# Mutating a minibinder against a nuclear transport factor 2 family protein

The target is a nuclear transport factor 2 family protein from Actinomycetota.

Target sequence: MSTRETVDRFLDALGRLEEHEEVDPLVELFADDVRVDTATATDALRGSDGARKLWQEDRELFRSVSSEFRNQVVEGDVAILEWQRTAEGQDGGDLSHPGVTVLEVDGDRIARFAVYFDAARLHVRKPG

Starting binder: MSEEERRERYRERLEFLYRQLDSDKDLMEYLAKHLDPKNPAMKAIRERVIRSYKETEEAIKEIEEALR

Co-folded model of the target and the binder:
């Protein structure tokens, strides 16, 4: 399976998480020992259980969320995906912000997942 | 909101913005190492990251001034 095919499966699985809150298809694309890096965490999450926690917690912040993927670059085993996310928070506030996802692919699995986003447009406080 | 609460919220935001600068720098370095700079999609992504970095710097300066 090519890196492009893995990227396409990732995009489809992300859409299912966003539209239907189905997390398992996305987790299944990740290596058991995947490294997960986020812009907001002080510690990297590791393993497929860490990846599951990341996406479940992120999805739970929003009543609705949709990601539009724009520029995509695939070179070798690396993919870089630029997106715009629009969402409605649990409190009813709307947000829209860009971001970038890096995928490093090993065979049919994602070995590294990193998320970078433009925080200048966000109020990034956790709900109490 | 008390002045102490206002300053605490500013400090929390400042901490986040400094992490954002580190994140943007890391991404810029990653792009420089791994991708063809002539690719139009790569160019677009790099320009967005540079803009994010500059906007984050401006936000930091504003908050630091407000805390003085």
């Amino acid at each position: 399976m090519s890196t492009r095919e893995t990227v396409d499966r990732f995009l489809d699985a992300l859409g299912r998480l966003e539209e239907h809150e189905e997390v398992d298809p996305l987790v299944e694309l990740f290596a058991d020992d995947v490294r997960v890096d986020t812009a907001t965490a002080t510690d990297a999450l590791r393993g497929s259980d860490g990846a599951r926690k990341l996406w479940q917690e992120d999805r739970e912040l929003f009543r609705s969320v949709s990601s539009e993927f724009r520029n995509q670059v695939v070179e070798g085993d690396v993919a870089i995906l630029e997106w715009q996310r629009t969402a409605e928070g649990q409190d009813g506030g709307d947000l829209s912000h860009p971001g970038v996802t890096v995928l490093e692919v090993d065979g049919d699995r994602i070995a590294r997942f990193a998320v970078y986003f433009d925080a200048a447009r966000l109020h990034v406080r956790k709900p109490g | 909101m008390s002045e102490e609460e206002r300053r605490e919220r500013y400090r929390e935001r400042l901490e986040f913005l400094y992490r954002q600068l580190d994140s943007d720098k890391d991404l810029m370095e990653y792009l420089a190492k791994h991708l063809d700079p002539k690719n139009p999609a790569m160019k677009a992504i790099r320009e967005r990251v540079i803009r994010s970095y500059k906007e984050t710097e401006e936000a930091i300066k504003e908050i630091e001034e407000a805390l003085r």

All structures and changes in binding described here are computer predictions, not measurements.

## Step 1: A41->F + R48->M

Both positions are in the binder's second helix. A41 rests against target N71, while R48 touches target P98 and forms a salt bridge with E82, close to the similarly charged R70.

The variant ranks far lower than the starting design, which remains the reference. F41 reaches target N71 and V73, and M48 lies against P98 and V100. The lost salt bridge or the bulky new ring could be responsible, but this pair cannot separate them.

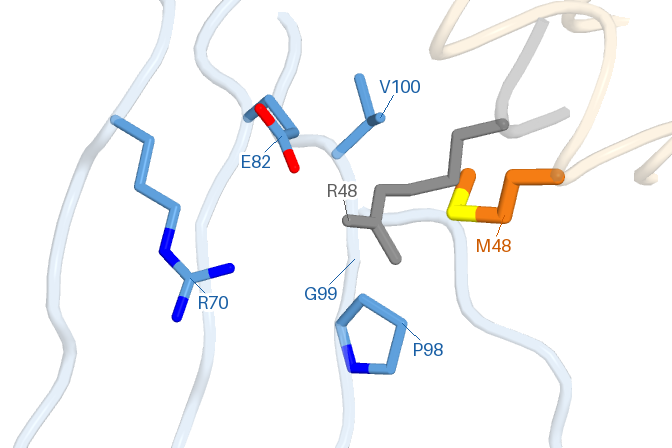
Binder R48->M near target R70, E82, P98 and V100, with the old side chain gray, the new one orange and target residues blue. The close-ups each come from a single predicted structure, whose polar contacts are dashed; some don't hold up in repeat predictions, and the text doesn't count them.

## Step 2: S52->F + E55->H

Further along the second helix, S52 touches target D118, and E55 puts a negative charge near that same aspartate.

This pair ranks higher and becomes the reference. F52 spreads over target P98, G99, F117 and D118, while H55 hydrogen-bonds to D118 and touches R121. Covering a partly nonpolar patch and removing a charge repulsion are both plausible contributors.

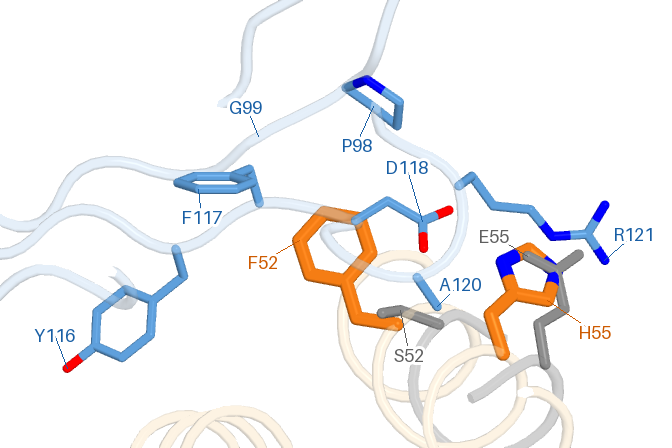
Binder S52->F + E55->H with target P98, G99, F117, D118 and R121.

## Step 3: F52->S

Binder F52, which covers target P98, G99, F117 and D118, goes back to serine while H55 stays.

The reversion ranks lower, so F52 is retained. Serine reaches only target D118. This isolates a benefit of the phenylalanine, probably from the surface its ring buries, but leaves the value of H55 open.

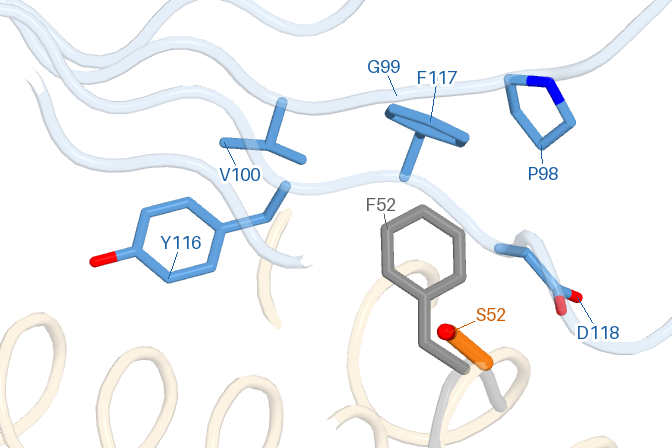
Binder F52->S with target P98, G99, F117 and D118.

## Step 4: F16->A + F52->S

The same reversion at binder position 52 is combined with a mutation in the first helix, where F16 lies against target T40 and A119.

Now the design ranks far lower. A16 makes no lasting contact, S52 keeps only target D118, and binder H55 no longer nestles against that aspartate. Since the drop exceeds that of F52->S alone, F16 probably supplies useful packing too.

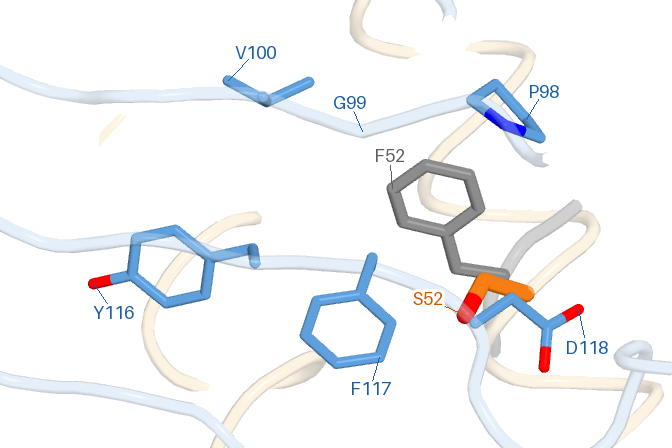
Binder F52->S with target P98, G99, F117 and D118.

## Step 5: Y10->V + A41->F

Y10, in the binder's first helix, has no consistent contact with the target. A41 touches target N71.

The result ranks far lower than the reference. V10 stays off the target, F41 again adds target V73, and binder I45 loses target V100. F41 has now appeared in two large drops, which suggests that its ring disturbs the fit of the second helix, although both times it comes with another mutation.

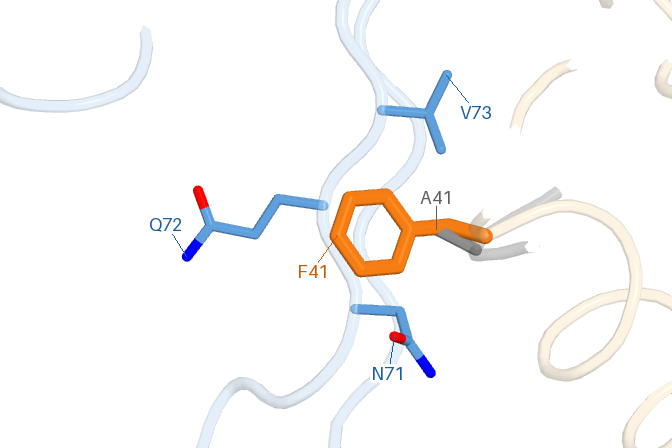
Binder A41->F with target N71, Q72 and V73.

## Step 6: Q20->R + F52->V

Q20, in the first helix, sits against target A39 and A119. Binder F52 occupies the target patch from P98 to F117 and D118.

Together these mutations rank far lower. R20 hydrogen-bonds to the backbone of target T38 and A39 but leaves A119, and V52 reaches only D118. Valine is nonpolar but seems too short to replace the ring. The arginine's share of the loss is unknown.

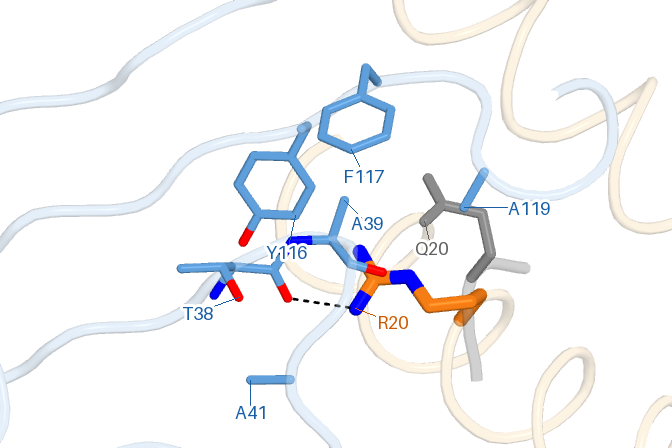
Binder Q20->R with target T38, A39 and A119.

## Step 7: R9->Y + S23->F

Both mutations are in the first helix, where R9 only grazes target P127 and S23 touches target Y116.

The ranking is essentially unchanged, and neither is kept. Y9 lies along target V124, K126 and P127, and F23 reaches T38 and A39 as well as Y116. Extra contact does not automatically improve predicted binding.

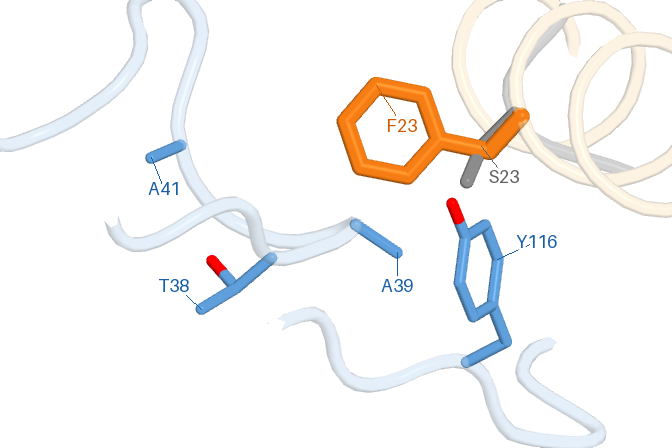
Binder S23->F with target T38, A39 and Y116.

## Step 8: Y10->F + Y30->M

Binder Y10 has no stable target contact. Y30, late in the first helix, lies across target V78, I80, V102 and E104 and hydrogen-bonds to E104.

This variant ranks lower. F10 still makes no steady contact, and M30 keeps only target I80 and V102. Position 30 is the likelier cause, because tyrosine can both cover nonpolar strand residues and offer a hydroxyl to the glutamate beside them.

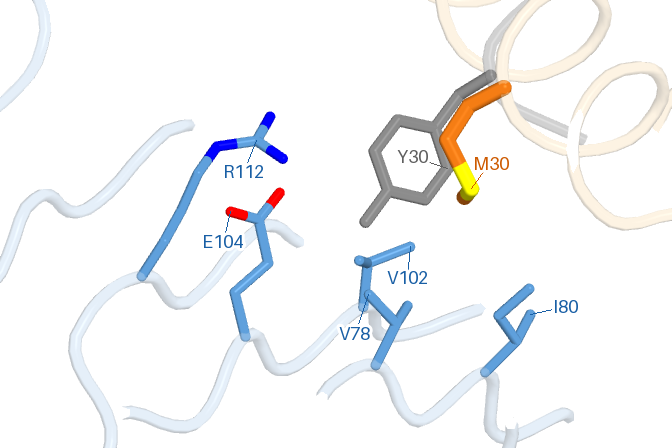
Binder Y30->M with target V78, I80, V102 and E104.

## Step 9: R19->Q + L31->I

In the first helix, R19 brushes target A41 and T42, and L31 leans on target I80.

The pair ranks about level with the reference, which stays. Q19 skims target T40 and T42. I31 has only a light touch on target I80, but binder M42 now contacts that residue and may compensate.

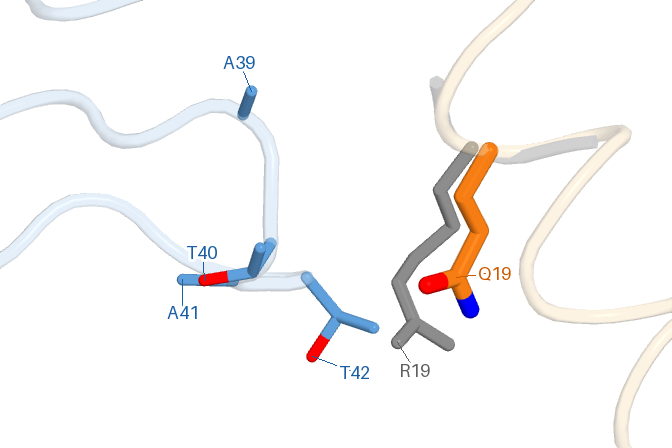
Binder R19->Q with target T40, A41 and T42.

## Step 10: F16->W + R48->M

Binder F16 contacts target T40 and A119. Binder R48 touches target P98 and pairs with E82, near the positive R70.

The ranking holds steady, so the reference is unchanged. W16 keeps the same partners, and M48 rests on target E82 and P98. The salt bridge appears dispensable here, perhaps because repulsion from R70 offsets it. That adds to the suspicion of F41 in step 1, though the background differs.

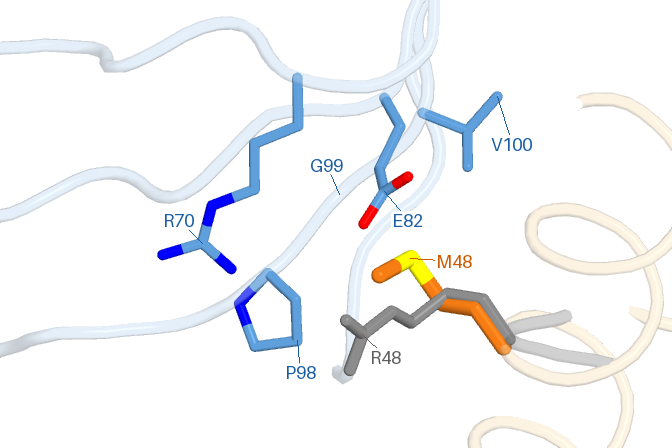
Binder R48->M with target R70, E82 and P98.

## Step 11: A41->Q

Binder A41, next to target N71, is now mutated alone.

Glutamine ranks about the same and is not adopted. It keeps target N71 and adds a hydrogen bond to the backbone of Q72, while binder Y30 loses some contact with target E104. There is evidently room at position 41 for a longer, flexible side chain.

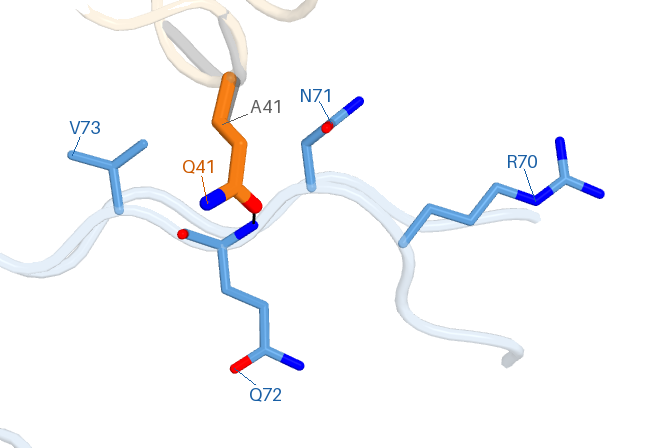
Binder A41->Q with target N71 and Q72.

## Step 12: Y30->H + F52->M

Two binder rings change: Y30, on target V78, I80, V102 and E104, and F52, on target P98, G99, F117 and D118.

The double mutant ranks lower. H30 makes only glancing contacts with target V78, V102, E104 and R112. M52 touches target Y116, F117 and D118 but misses P98, as serine and valine do. Either loss of packing could account for the drop.

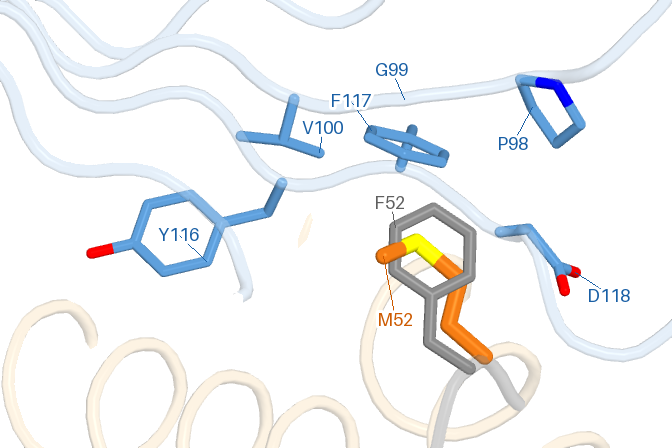
Binder F52->M with target P98, Y116, F117 and D118.

## Step 13: F16->Y

This adds a hydroxyl to the binder ring that lies against target T40 and A119.

There is no real change in rank, and F16 stays. Y16 has the same contacts. Taken with the tryptophan and alanine variants, this suggests that the site favors an aromatic side chain without much preference among them.

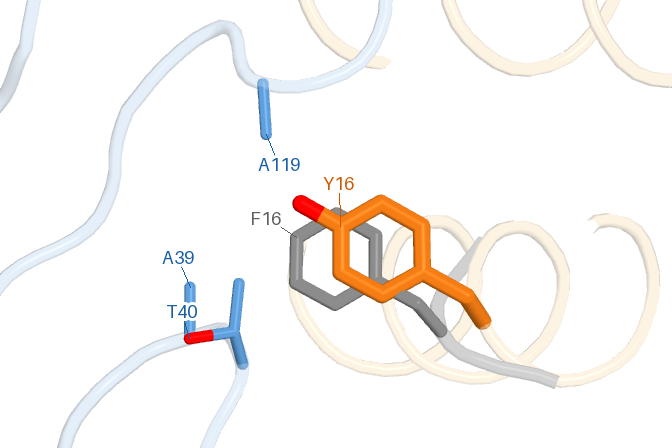
Binder F16->Y with target T40 and A119.

## Step 14: T56->I

T56, in the binder's second helix, only just reaches target A120.

Isoleucine ranks alongside the reference and is left behind. Its contact with target A120 is equally faint, so the added nonpolar surface probably finds little to bury against.

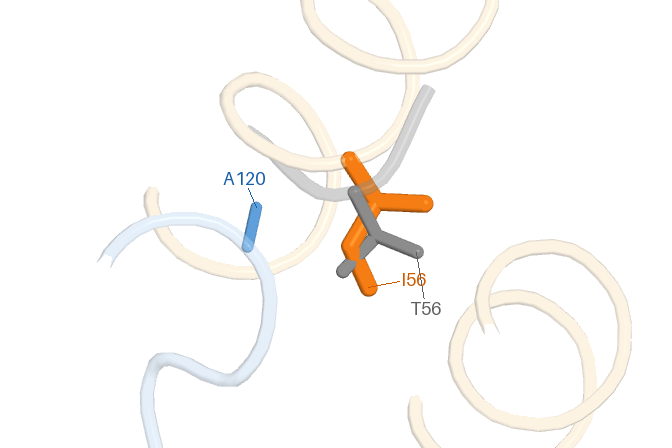
Binder T56->I with target A120.

## Step 15: R9->E + A41->R

Binder R9 brushes target P127, and binder A41 touches target N71.

The design ranks about where the reference does, and neither mutation carries forward. E9 has no persistent contact, consistent with a peripheral position. R41 stays on target N71. With both glutamine and arginine tolerated, any trouble with F41 is more likely a matter of its rigid, nonpolar ring than of size alone.

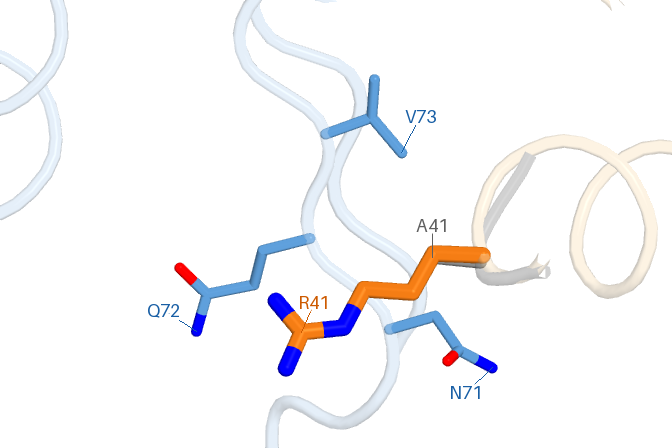
Binder A41->R with target N71, Q72 and V73.

## Step 16: L35->F

L35 lies in the loop between the binder's helices and has no steady contact with the target.

The mutant ranks higher and takes over as the reference. F35 settles onto target V73, E75, V78, A79 and I80, a largely nonpolar strand surface that the leucine does not engage. Binder M42 also gains target I80, while binder L27 and Y30 give up target V100 and V78, respectively. Burying the ring is the likely benefit, along with binder D36 no longer sitting near the like charge of target E75.

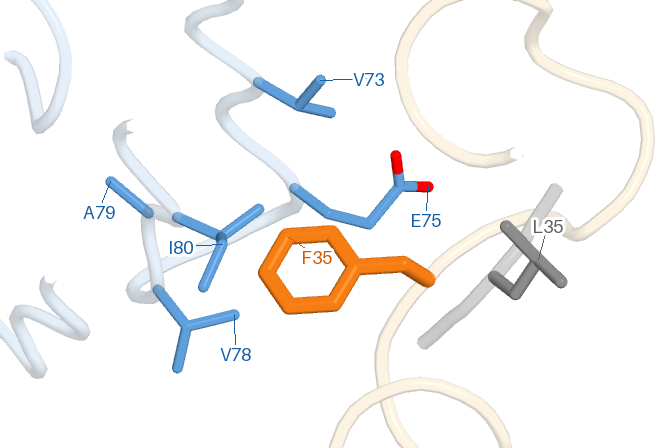
Binder L35->F with target V73, E75, V78, A79 and I80.

## Step 17: M42->I + R48->L

In the second helix, M42 touches target V73 and I80. R48 contacts target P98 and bridges to E82, with R70 nearby.

This combination ranks higher, and both mutations enter the reference. I42 keeps target V73, and L48 lies against E82 and P98. Binder L27 and I45 both pick up target V100, although F52 loses G99. The helices may seat better, and the repulsion from target R70 is gone. However, M48 also removes that charge without a gain in step 10, and neither new residue is tested alone.

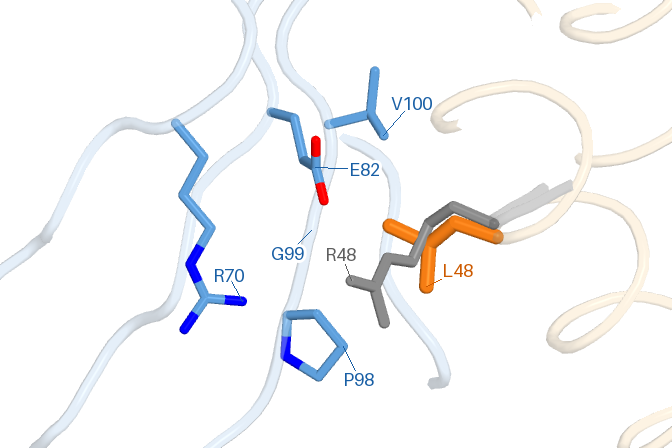
Binder R48->L with target R70, E82 and P98.

## Step 18: Q20->V

Binder Q20 touches target A39 and A119 and hydrogen-bonds to the A39 backbone.

Valine leaves the ranking much as it is, so Q20 remains. V20 keeps only target A119, while binder T56 moves into contact with target A120. The backbone hydrogen bond seems to be nonessential.

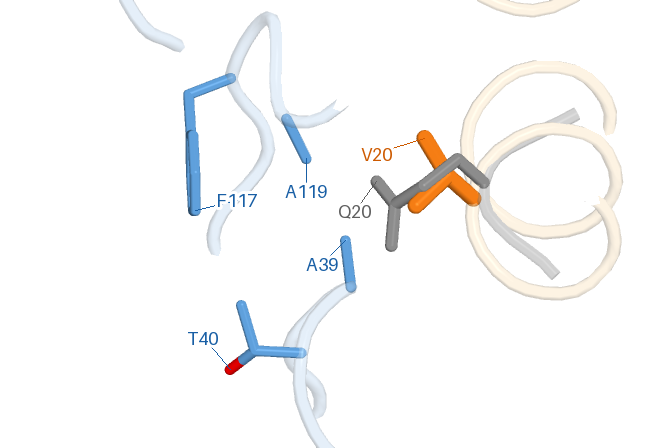
Binder Q20->V with target A39 and A119.

## The final design and what the target favors

The best design is the reference from step 17, carrying L35->F + M42->I + R48->L + S52->F + E55->H. It ranks far higher than the start, and its interface is predicted with confidence.

Final binder: MSEEERRERYRERLEFLYRQLDSDKDLMEYLAKHFDPKNPAIKAIRELVIRFYKHTEEAIKEIEEALR

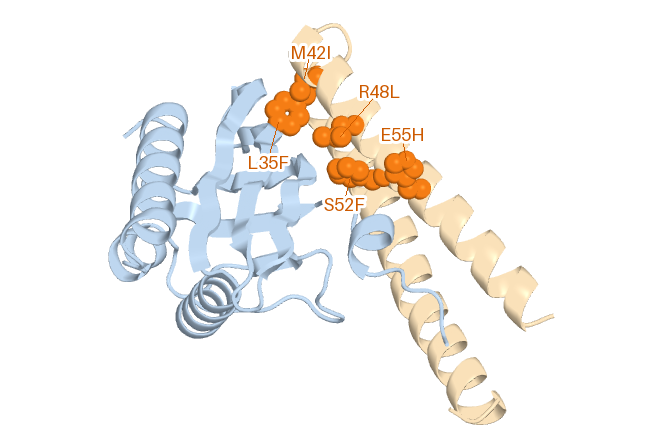
The final complex, with the target pale blue, the binder pale orange and side chains that differ from the start as orange spheres.

The predictions most clearly favor phenylalanine at binder position 35, on the target strands around V73, V78 and I80, and at position 52, against target P98, F117 and D118. Single mutations support both. Paired mutations also point to an aromatic at 16, by target A119, and tyrosine at 30, covering target V102 and hydrogen-bonding to E104.

Between these anchors, the modelled interface uses aliphatic binder residues L27, L31, I42, I45 and L48 against target V73, I80, P98 and V100. Beside target D118, the favored design has a hydrogen-bonding histidine at 55 in place of an acid, though that mutation is never isolated.

The predictions argue against shrinking the rings at binder positions 16, 30 and 52 and, less certainly, against phenylalanine at 41. The replacements tried at 9, 19, 23 and 56 bring no predicted gain, and the salt bridge to target E82 need not be preserved.